# Mutating an antibody Fv against an archaeal RNA polymerase

The target is DNA-directed RNA polymerase from a Thermoprotei archaeon, possibly a single domain of it.

Target sequence: MIHIAERLTPDRVRPGDRYYKDTVTFEVVEVNKTADIRGMSIYIIAYRIIDHRGNRTFTSPVAHLFVTSGEDVKKHIMKVIDDYIKLRDQLLSAIR

Starting Fv, with each chain numbered sequentially: VH: EVQLVESGGGLVQPGGSLRLSCAASGFDLSFFHTVWVRQAPGKGLEWVAFINTFTGNKYYADTMKGRFTISRDNSKNTLYLQMNSLRAEDTAVYYCTRSHLFFNVFDVWGQGTLVTVSS VL: DIQMTQSPSSLSASVGDRVTITCSASSSVFLLYWYQQKPGKSPKPWIYRASNKVSGVPSRFSGSGSGTDFTLTISSLQPEDFATYYCQHQIYYLVTFGQGTKVEIK

The predicted pose of the binder on its target:
Amino acid sequence: MIHIAERLTPDRVRPGDRYYKDTVTFEVVEVNKTADIRGMSIYIIAYRIIDHRGNRTFTSPVAHLFVTSGEDVKKHIMKVIDDYIKLRDQLLSAIR
Amino acid sequence: EVQLVESGGGLVQPGGSLRLSCAASGFDLSFFHTVWVRQAPGKGLEWVAFINTFTGNKYYADTMKGRFTISRDNSKNTLYLQMNSLRAEDTAVYYCTRSHLFFNVFDVWGQGTLVTVSS
Amino acid sequence: DIQMTQSPSSLSASVGDRVTITCSASSSVFLLYWYQQKPGKSPKPWIYRASNKVSGVPSRFSGSGSGTDFTLTISSLQPEDFATYYCQHQIYYLVTFGQGTKVEIK
Repeated sequence: MIHIAERLTPDRVRPGDRYYKDTVTFEVVEVNKTADIRGMSIYIIAYRIIDHRGNRTFTSPVAHLFVTSGEDVKKHIMKVIDDYIKLRDQLLSAIR
Repeated sequence: EVQLVESGGGLVQPGGSLRLSCAASGFDLSFFHTVWVRQAPGKGLEWVAFINTFTGNKYYADTMKGRFTISRDNSKNTLYLQMNSLRAEDTAVYYCTRSHLFFNVFDVWGQGTLVTVSS
Repeated sequence: DIQMTQSPSSLSASVGDRVTITCSASSSVFLLYWYQQKPGKSPKPWIYRASNKVSGVPSRFSGSGSGTDFTLTISSLQPEDFATYYCQHQIYYLVTFGQGTKVEIK
């Protein structure tokens, strides 16, 4: 049997869940589900980015990620982390 | 500087077509959800189209009725709006904007480009 | 879809007045934003998530509300505050603006 990796559906995401890449943590603060809109169940994931780099820590304001029940939440979370890393690295390069 | 600049507006007859461009500078457009918003003269803001940066999916307001196409060329850091079958009620200033990474508010707007649909 | 209704549609006020603008939604709204727009200019982000001022927004502005009813208050109106203010709701790709409230010189 070919084992298909399980998608992370938004109904399984809980406050306090953490996702990691490099020095960066995506921490779930709160999850809300809206009433269906145009046939979509929409989840609103409140999160923060925590970036531990050496002896410094950056903690972002709480941000919001929208996902539907048909989407793989982990892909969205990893994109958020990747985009933060790219933006951070661009800003550091610009400062020099 | 972080900047969006629209171009391609002008005078066109009903039934005609125009392609609007929105050039981004100072940031990578692919990091952000990107949006077209329009404003008819003396009227309010109206959402036109949206690209989800995570999925690449494109969404439109019902009033566009399959006449408009949003697209993005990441290699040129440019957002587009193809407008076909234009009507007088499409006369507006067209803005492009982006969703802020953390706050989701539309934080950077272009200056707008005027589209006039008139005989 | 969620309808956003602002009240009033326009108002005339004097410098120093306290101004309150309301935004009412047809059903509960999670993320509510405010924008300021001056004639001939593009909108500026003003308030995010109902009550948080964007960097550079003067302290005389405040936002409040939750659920279906939201307010934007200017505690002491200044000459540079004469503008049109829009509330905006977003859920996923669905973006909805209120019709705007024009604040004019009396």

Every structure and outcome here comes from computation, and nothing has been measured at the bench.

## Design 1: VL L94V

Q: What does shortening a CDR-L3 leucine with VL L94V do?

A: It is predicted to diminish binding, so the starting design remains the parent. VL L94 rests against target R38, and with valine the model cannot place the Fv reliably. The shorter, β-branched side chain may fail to reach that target loop.

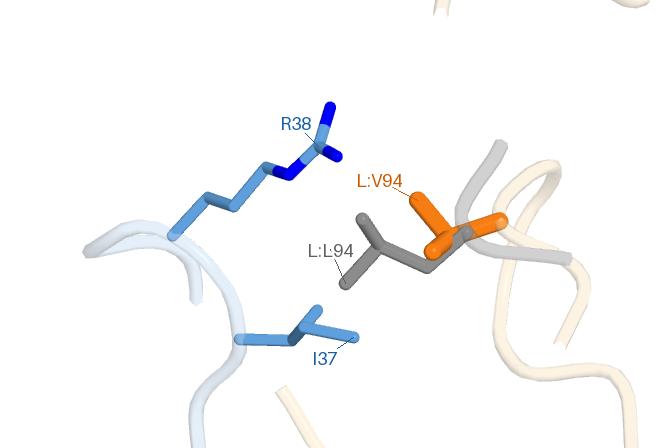
VL L94V near target I37 and R38, with the old side chain in gray, the new one in orange and target residues in blue. The close-ups each come from a single predicted structure, whose polar contacts are dashed; only those that persist from model to model count as bonds in the text.

## Design 2: VH N104D

Q: How does VH N104D, an amide-to-acid swap in CDR-H3, fare?

A: It is inferior by the score and is dropped. VH N104 hydrogen-bonds to the backbone of target H64, while the mutant has no dependable binding geometry. Aspartate has a similar shape but carries a charge and lacks the amide's hydrogen-bond donor, and either difference could matter beside this strand.

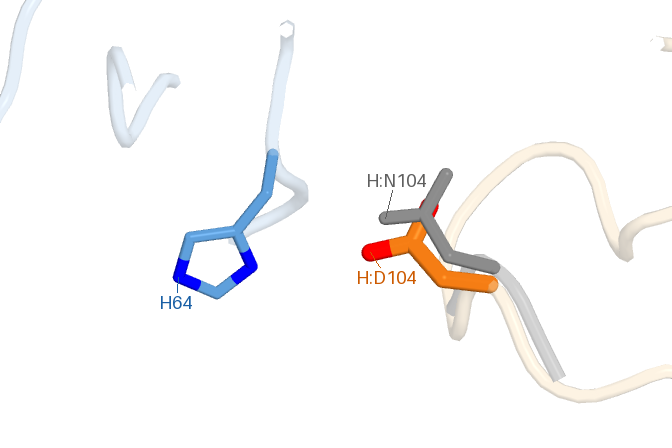
VH N104D beside target H64.

## Design 3: VL F30N and L94E

Q: What if VL F30N in CDR-L1 and VL L94E in CDR-L3 make both sites polar?

A: The pair is computed to be strongly unfavorable, and the parent stays. VL F30 normally lies against target I44 and H64, and VL L94 against target R38. Glutamate might seem a natural partner for that arginine, but no trustworthy complex emerges. Lost nonpolar contact is a plausible cause, though this design cannot separate the mutations.

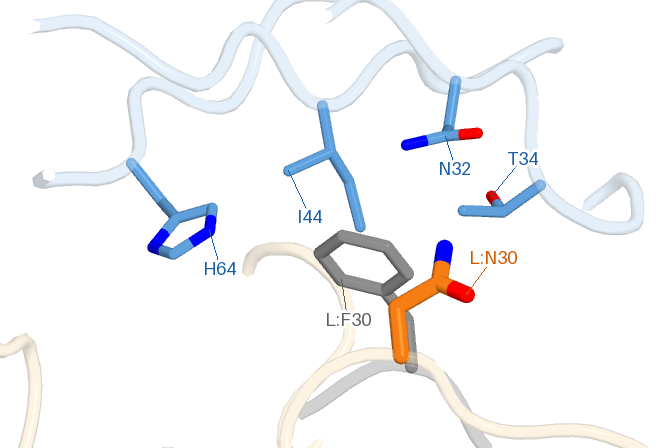
VL F30N with target N32, T34, I44 and H64.

## Design 4: VL Y92F

Q: Does removing a CDR-L3 hydroxyl through VL Y92F matter?

A: The score is essentially level, so tyrosine stays. Both rings touch target I42, F66 and T68. Phenylalanine gives up the contact and hydrogen bond with target E71 and picks up target M40, suggesting that the ring matters more than its hydroxyl.

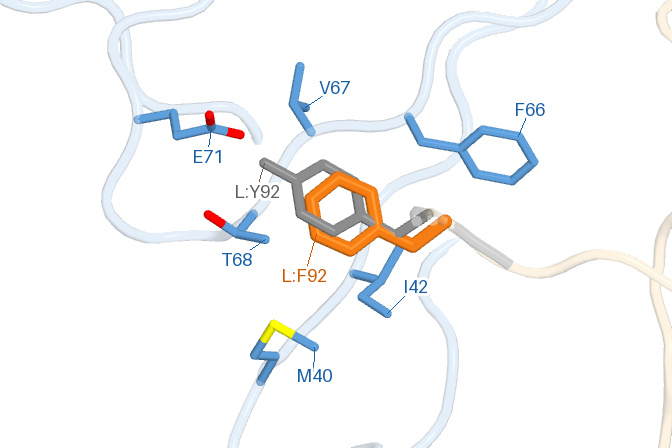
VL Y92F among target M40, I42, F66, T68 and E71.

## Design 5: VH F54A

Q: What happens when VH F54A strips a ring from CDR-H2?

A: Predicted binding hardly changes, and the parent is retained. VH F54 contacts target L65, H76, K79 and V80, whereas alanine reaches only K79. The contacts do not explain why losing so much packing costs so little.

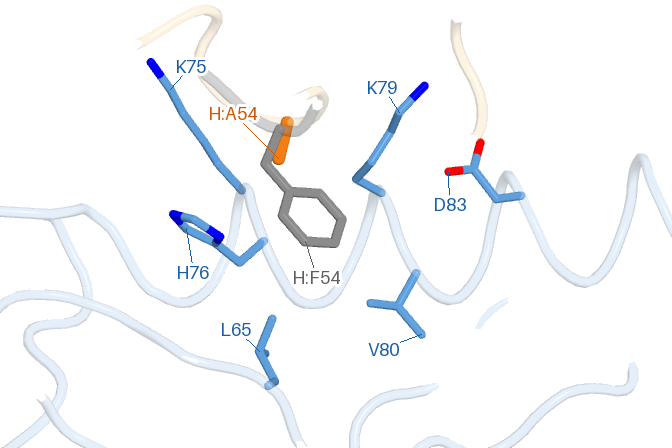
VH F54A facing target L65, H76, K79 and V80.

## Design 6: VL Q90W and Y92I

Q: How does CDR-L3 respond to VL Q90W together with VL Y92I?

A: The design is far inferior by the score and is discarded. In the parent, VL Q90 only grazes target F66, while VL Y92 covers target I42, F66 and T68 and hydrogen-bonds to E71. The mutant's placement is uncertain. Tryptophan may crowd the loop, isoleucine may be a poor substitute for a flat ring, or both.

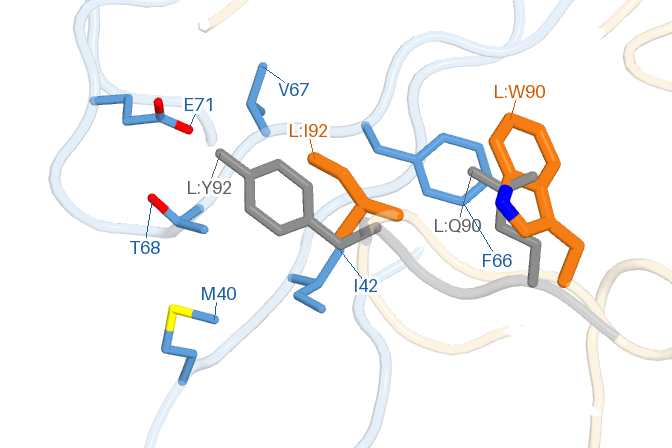
VL Q90W and Y92I near target I42, F66, T68 and E71.

## Design 7: VL F30N and L31W

Q: What comes of pairing VL F30N with VL L31W in CDR-L1?

A: Together they are predicted to diminish binding, and neither is kept. The parent's VL F30 meets target I44 and H64, and its VL L31 meets target H64 and F66. The model settles on no clear arrangement for the mutant. Tryptophan may be too bulky against these strands, but its effect is not isolated.

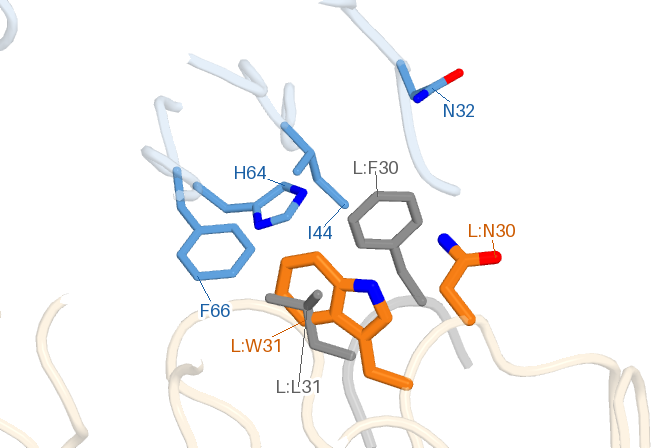
VL F30N and L31W with target N32, I44, H64 and F66.

## Design 8: VL L31F

Q: What does VL L31F do on its own in CDR-L1?

A: It is computed to be favorable, and this design becomes the parent. Phenylalanine keeps leucine's contacts with target H64 and F66 and adds target I44, so the ring probably covers this largely nonpolar strand surface more fully. Elsewhere, VH T55 gains contact with target H76, and VL F30 loses target H64.

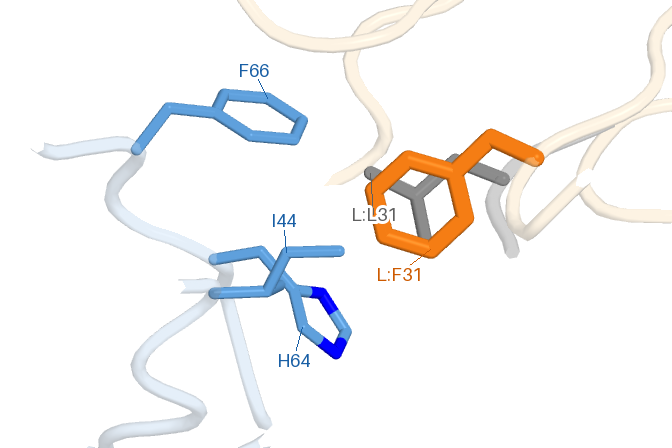
VL L31F against target I44, H64 and F66.

## Design 9: VL Y92F

Q: With VL F31 in place, how does VL Y92F fare?

A: It is again neutral by the score and is not adopted. The CDR-L3 ring stays on target I42, F66 and T68, trading its hydrogen bond to target E71 for contact with M40. VH T55 also loses touch with target H76. The hydroxyl looks dispensable in both backgrounds.

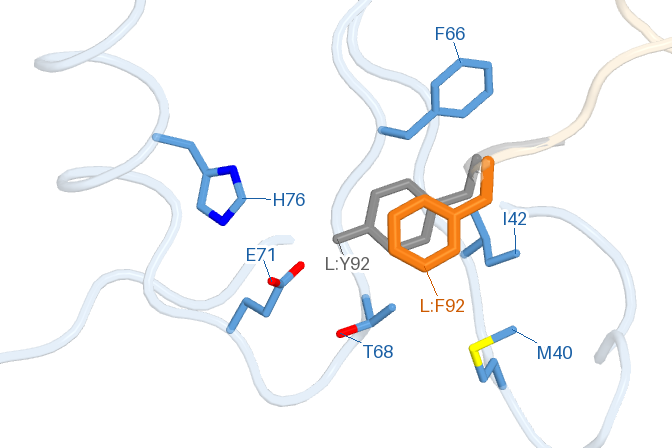
VL Y92F with target M40, I42, F66, T68, E71 and H76.

## Design 10: VH N104Y

Q: What follows when VH N104Y adds a ring to CDR-H3?

A: The mutation is predicted to diminish binding sharply, so asparagine stays. In this parent VH N104 only brushes target H64 and F66, and the tyrosine variant cannot be positioned with confidence. Since aspartate also fares poorly, the site seems to suit a small, neutral side chain.

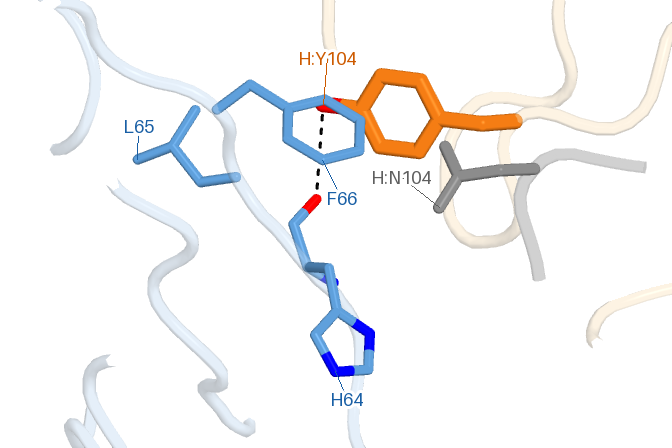
VH N104Y beside target H64, L65 and F66.

## Design 11: VH T53R

Q: What is the effect of VH T53R, which puts a positive charge in CDR-H2?

A: It is predicted to boost binding greatly and is carried into the new parent. Threonine has no consistent contact with the target, whereas arginine forms a salt bridge with D83 on a target helix. Its length and charge probably recruit a partner that threonine cannot reach. The contact between VH T55 and target H76 disappears.

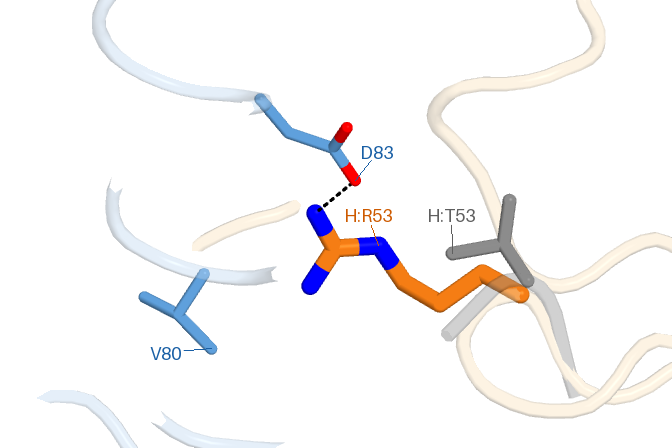
VH T53R with target V80 and D83.

## Design 12: VH F103Y

Q: Does adding a hydroxyl in CDR-H3 with VH F103Y make a difference?

A: The computed effect is negligible, and phenylalanine remains. Either ring sits against P61 in a target loop. Aromatic faces commonly pair well with proline, and the hydroxyl finds no new partner.

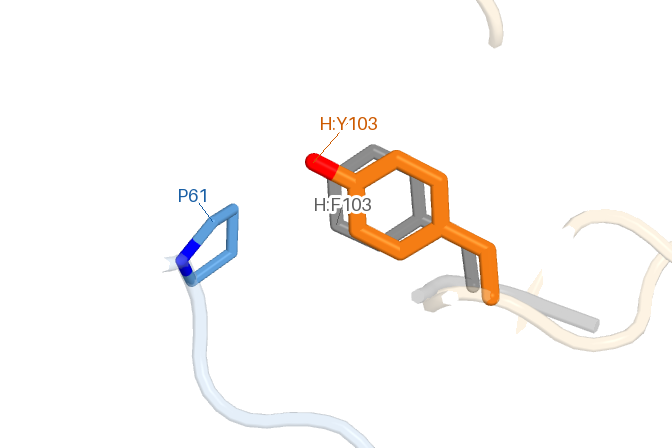
VH F103Y against target P61.

## Design 13: VL F30N

Q: How does VL F30N in CDR-L1 behave alone?

A: It roughly ties with the parent by the score and is left out. Phenylalanine here touches target N32 and I44, and asparagine keeps only I44. This tolerance points toward VL L94E and VL L31W as the liabilities in designs 3 and 7, although the parent has changed since then.

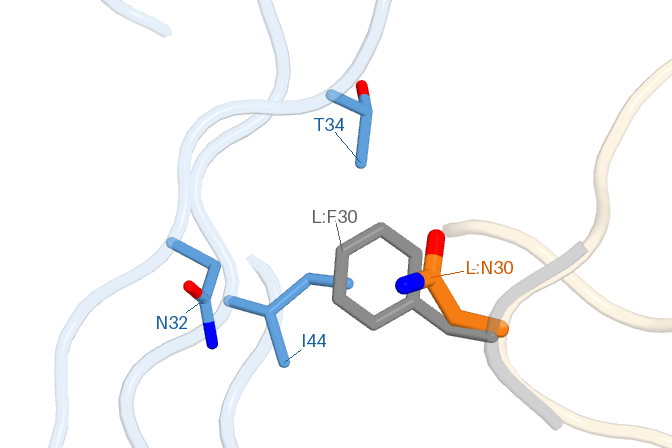
VL F30N near target N32, T34 and I44.

## Design 14: VH R53Q

Q: What happens when VH R53Q puts a neutral, polar side chain at this CDR-H2 site?

A: The change is computed to be highly unfavorable, so arginine stays. Glutamine merely skims target K79 and D83, the salt bridge is gone, and VL R49 loses its packing against target H64. With threonine and glutamine both far behind arginine, the charge pair is the likely reason.

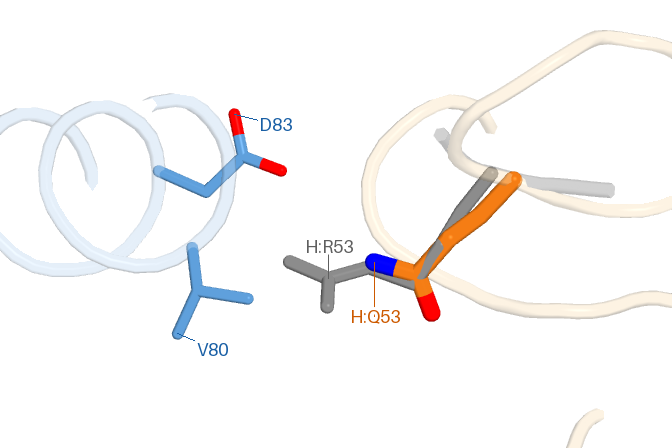
VH R53Q with target V80 and D83.

## Design 15: VL F31L and L94P

Q: What results from the CDR-L1 reversion VL F31L plus VL L94P in CDR-L3?

A: By the score this design is markedly inferior, and the parent stands. VL L31 keeps target H64 and F66 but loses I44, as does VL I91. VL L94 had touched target I37 and R38, while proline makes no lasting contact. Undoing design 8 probably explains part of the drop, and proline's constrained backbone may add to it.

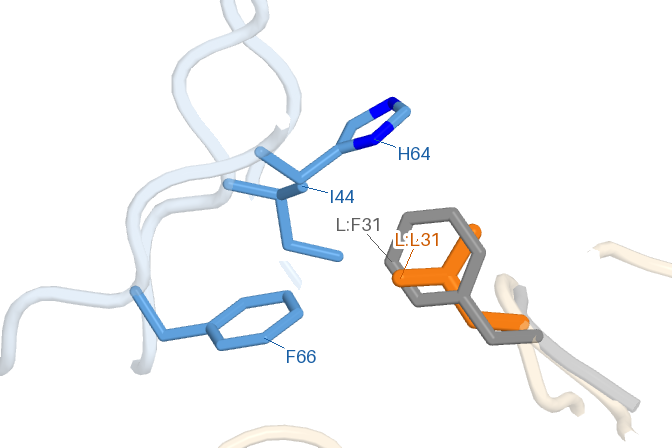
VL F31L beside target I44, H64 and F66.

## Design 16: VH F31I and L101F

Q: How do VH F31I in CDR-H1 and VH L101F in CDR-H3 fare together?

A: The pair is superior by the score, and both are kept. VH I31 retains contact with target D83 and L87 but releases K86, which now packs and forms a salt bridge with VH D28. VH L101 only grazed target Y47, A63 and L87, whereas phenylalanine settles against target D83, Y84 and L87. VL R49 loses its hydrogen bond to target H64. Fuller coverage of the helix may explain the gain, but neither mutation can be credited alone.

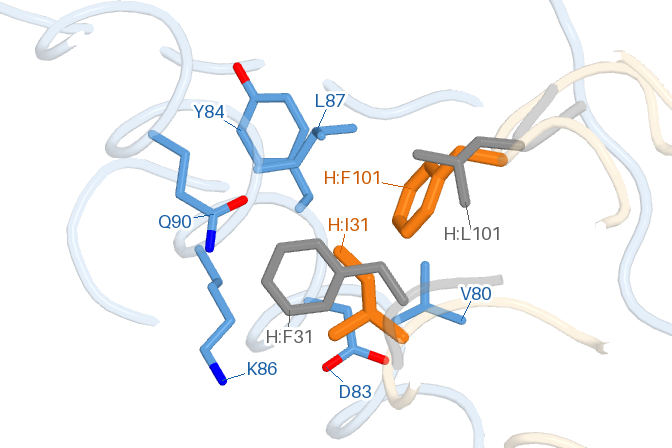
VH F31I and L101F along target D83, Y84, K86 and L87.

## The resulting Fv

Design 16 is the best overall and is far superior to the start by the score. It carries VH F31I, T53R and L101F, along with VL L31F.

Final sequence: VH: EVQLVESGGGLVQPGGSLRLSCAASGFDLSIFHTVWVRQAPGKGLEWVAFINRFTGNKYYADTMKGRFTISRDNSKNTLYLQMNSLRAEDTAVYYCTRSHFFFNVFDVWGQGTLVTVSS VL: DIQMTQSPSSLSASVGDRVTITCSASSSVFFLYWYQQKPGKSPKPWIYRASNKVSGVPSRFSGSGSGTDFTLTISSLQPEDFATYYCQHQIYYLVTFGQGTKVEIK

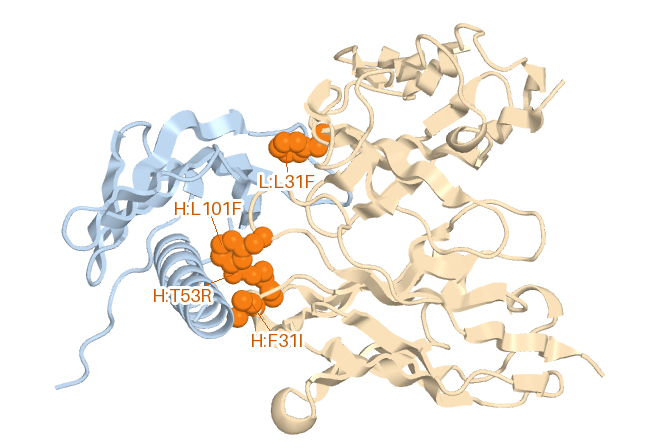
The final complex, with the target in pale blue, the Fv in pale orange and side chains that differ from the start as orange spheres.

## What this target wants from a binder

Most clearly, the predictions favor a long, positive side chain at VH 53, where arginine pairs with target D83. Along the same helix, they favor VH I31 and F101 as a pair, accompanied by a salt bridge from VH D28 to target K86.

On the target's strands, they favor phenylalanine at VL 31 over target I44, H64 and F66, and a small, neutral asparagine at VH 104 beside the target H64 backbone. Either tyrosine or phenylalanine serves at VL 92, and leucine is the preferred residue among those tried at VL 94, next to target R38. VH F54A, VH F103Y and VL F30N are each tolerated, so a visible contact does not always demand a particular side chain.

The predictions argue against removing the charge at VH 53, placing aspartate or tyrosine at VH 104, and shortening VL 94 to valine. VL L94E, L94P, L31W, Q90W and Y92I also call for caution, though each appears only alongside another mutation.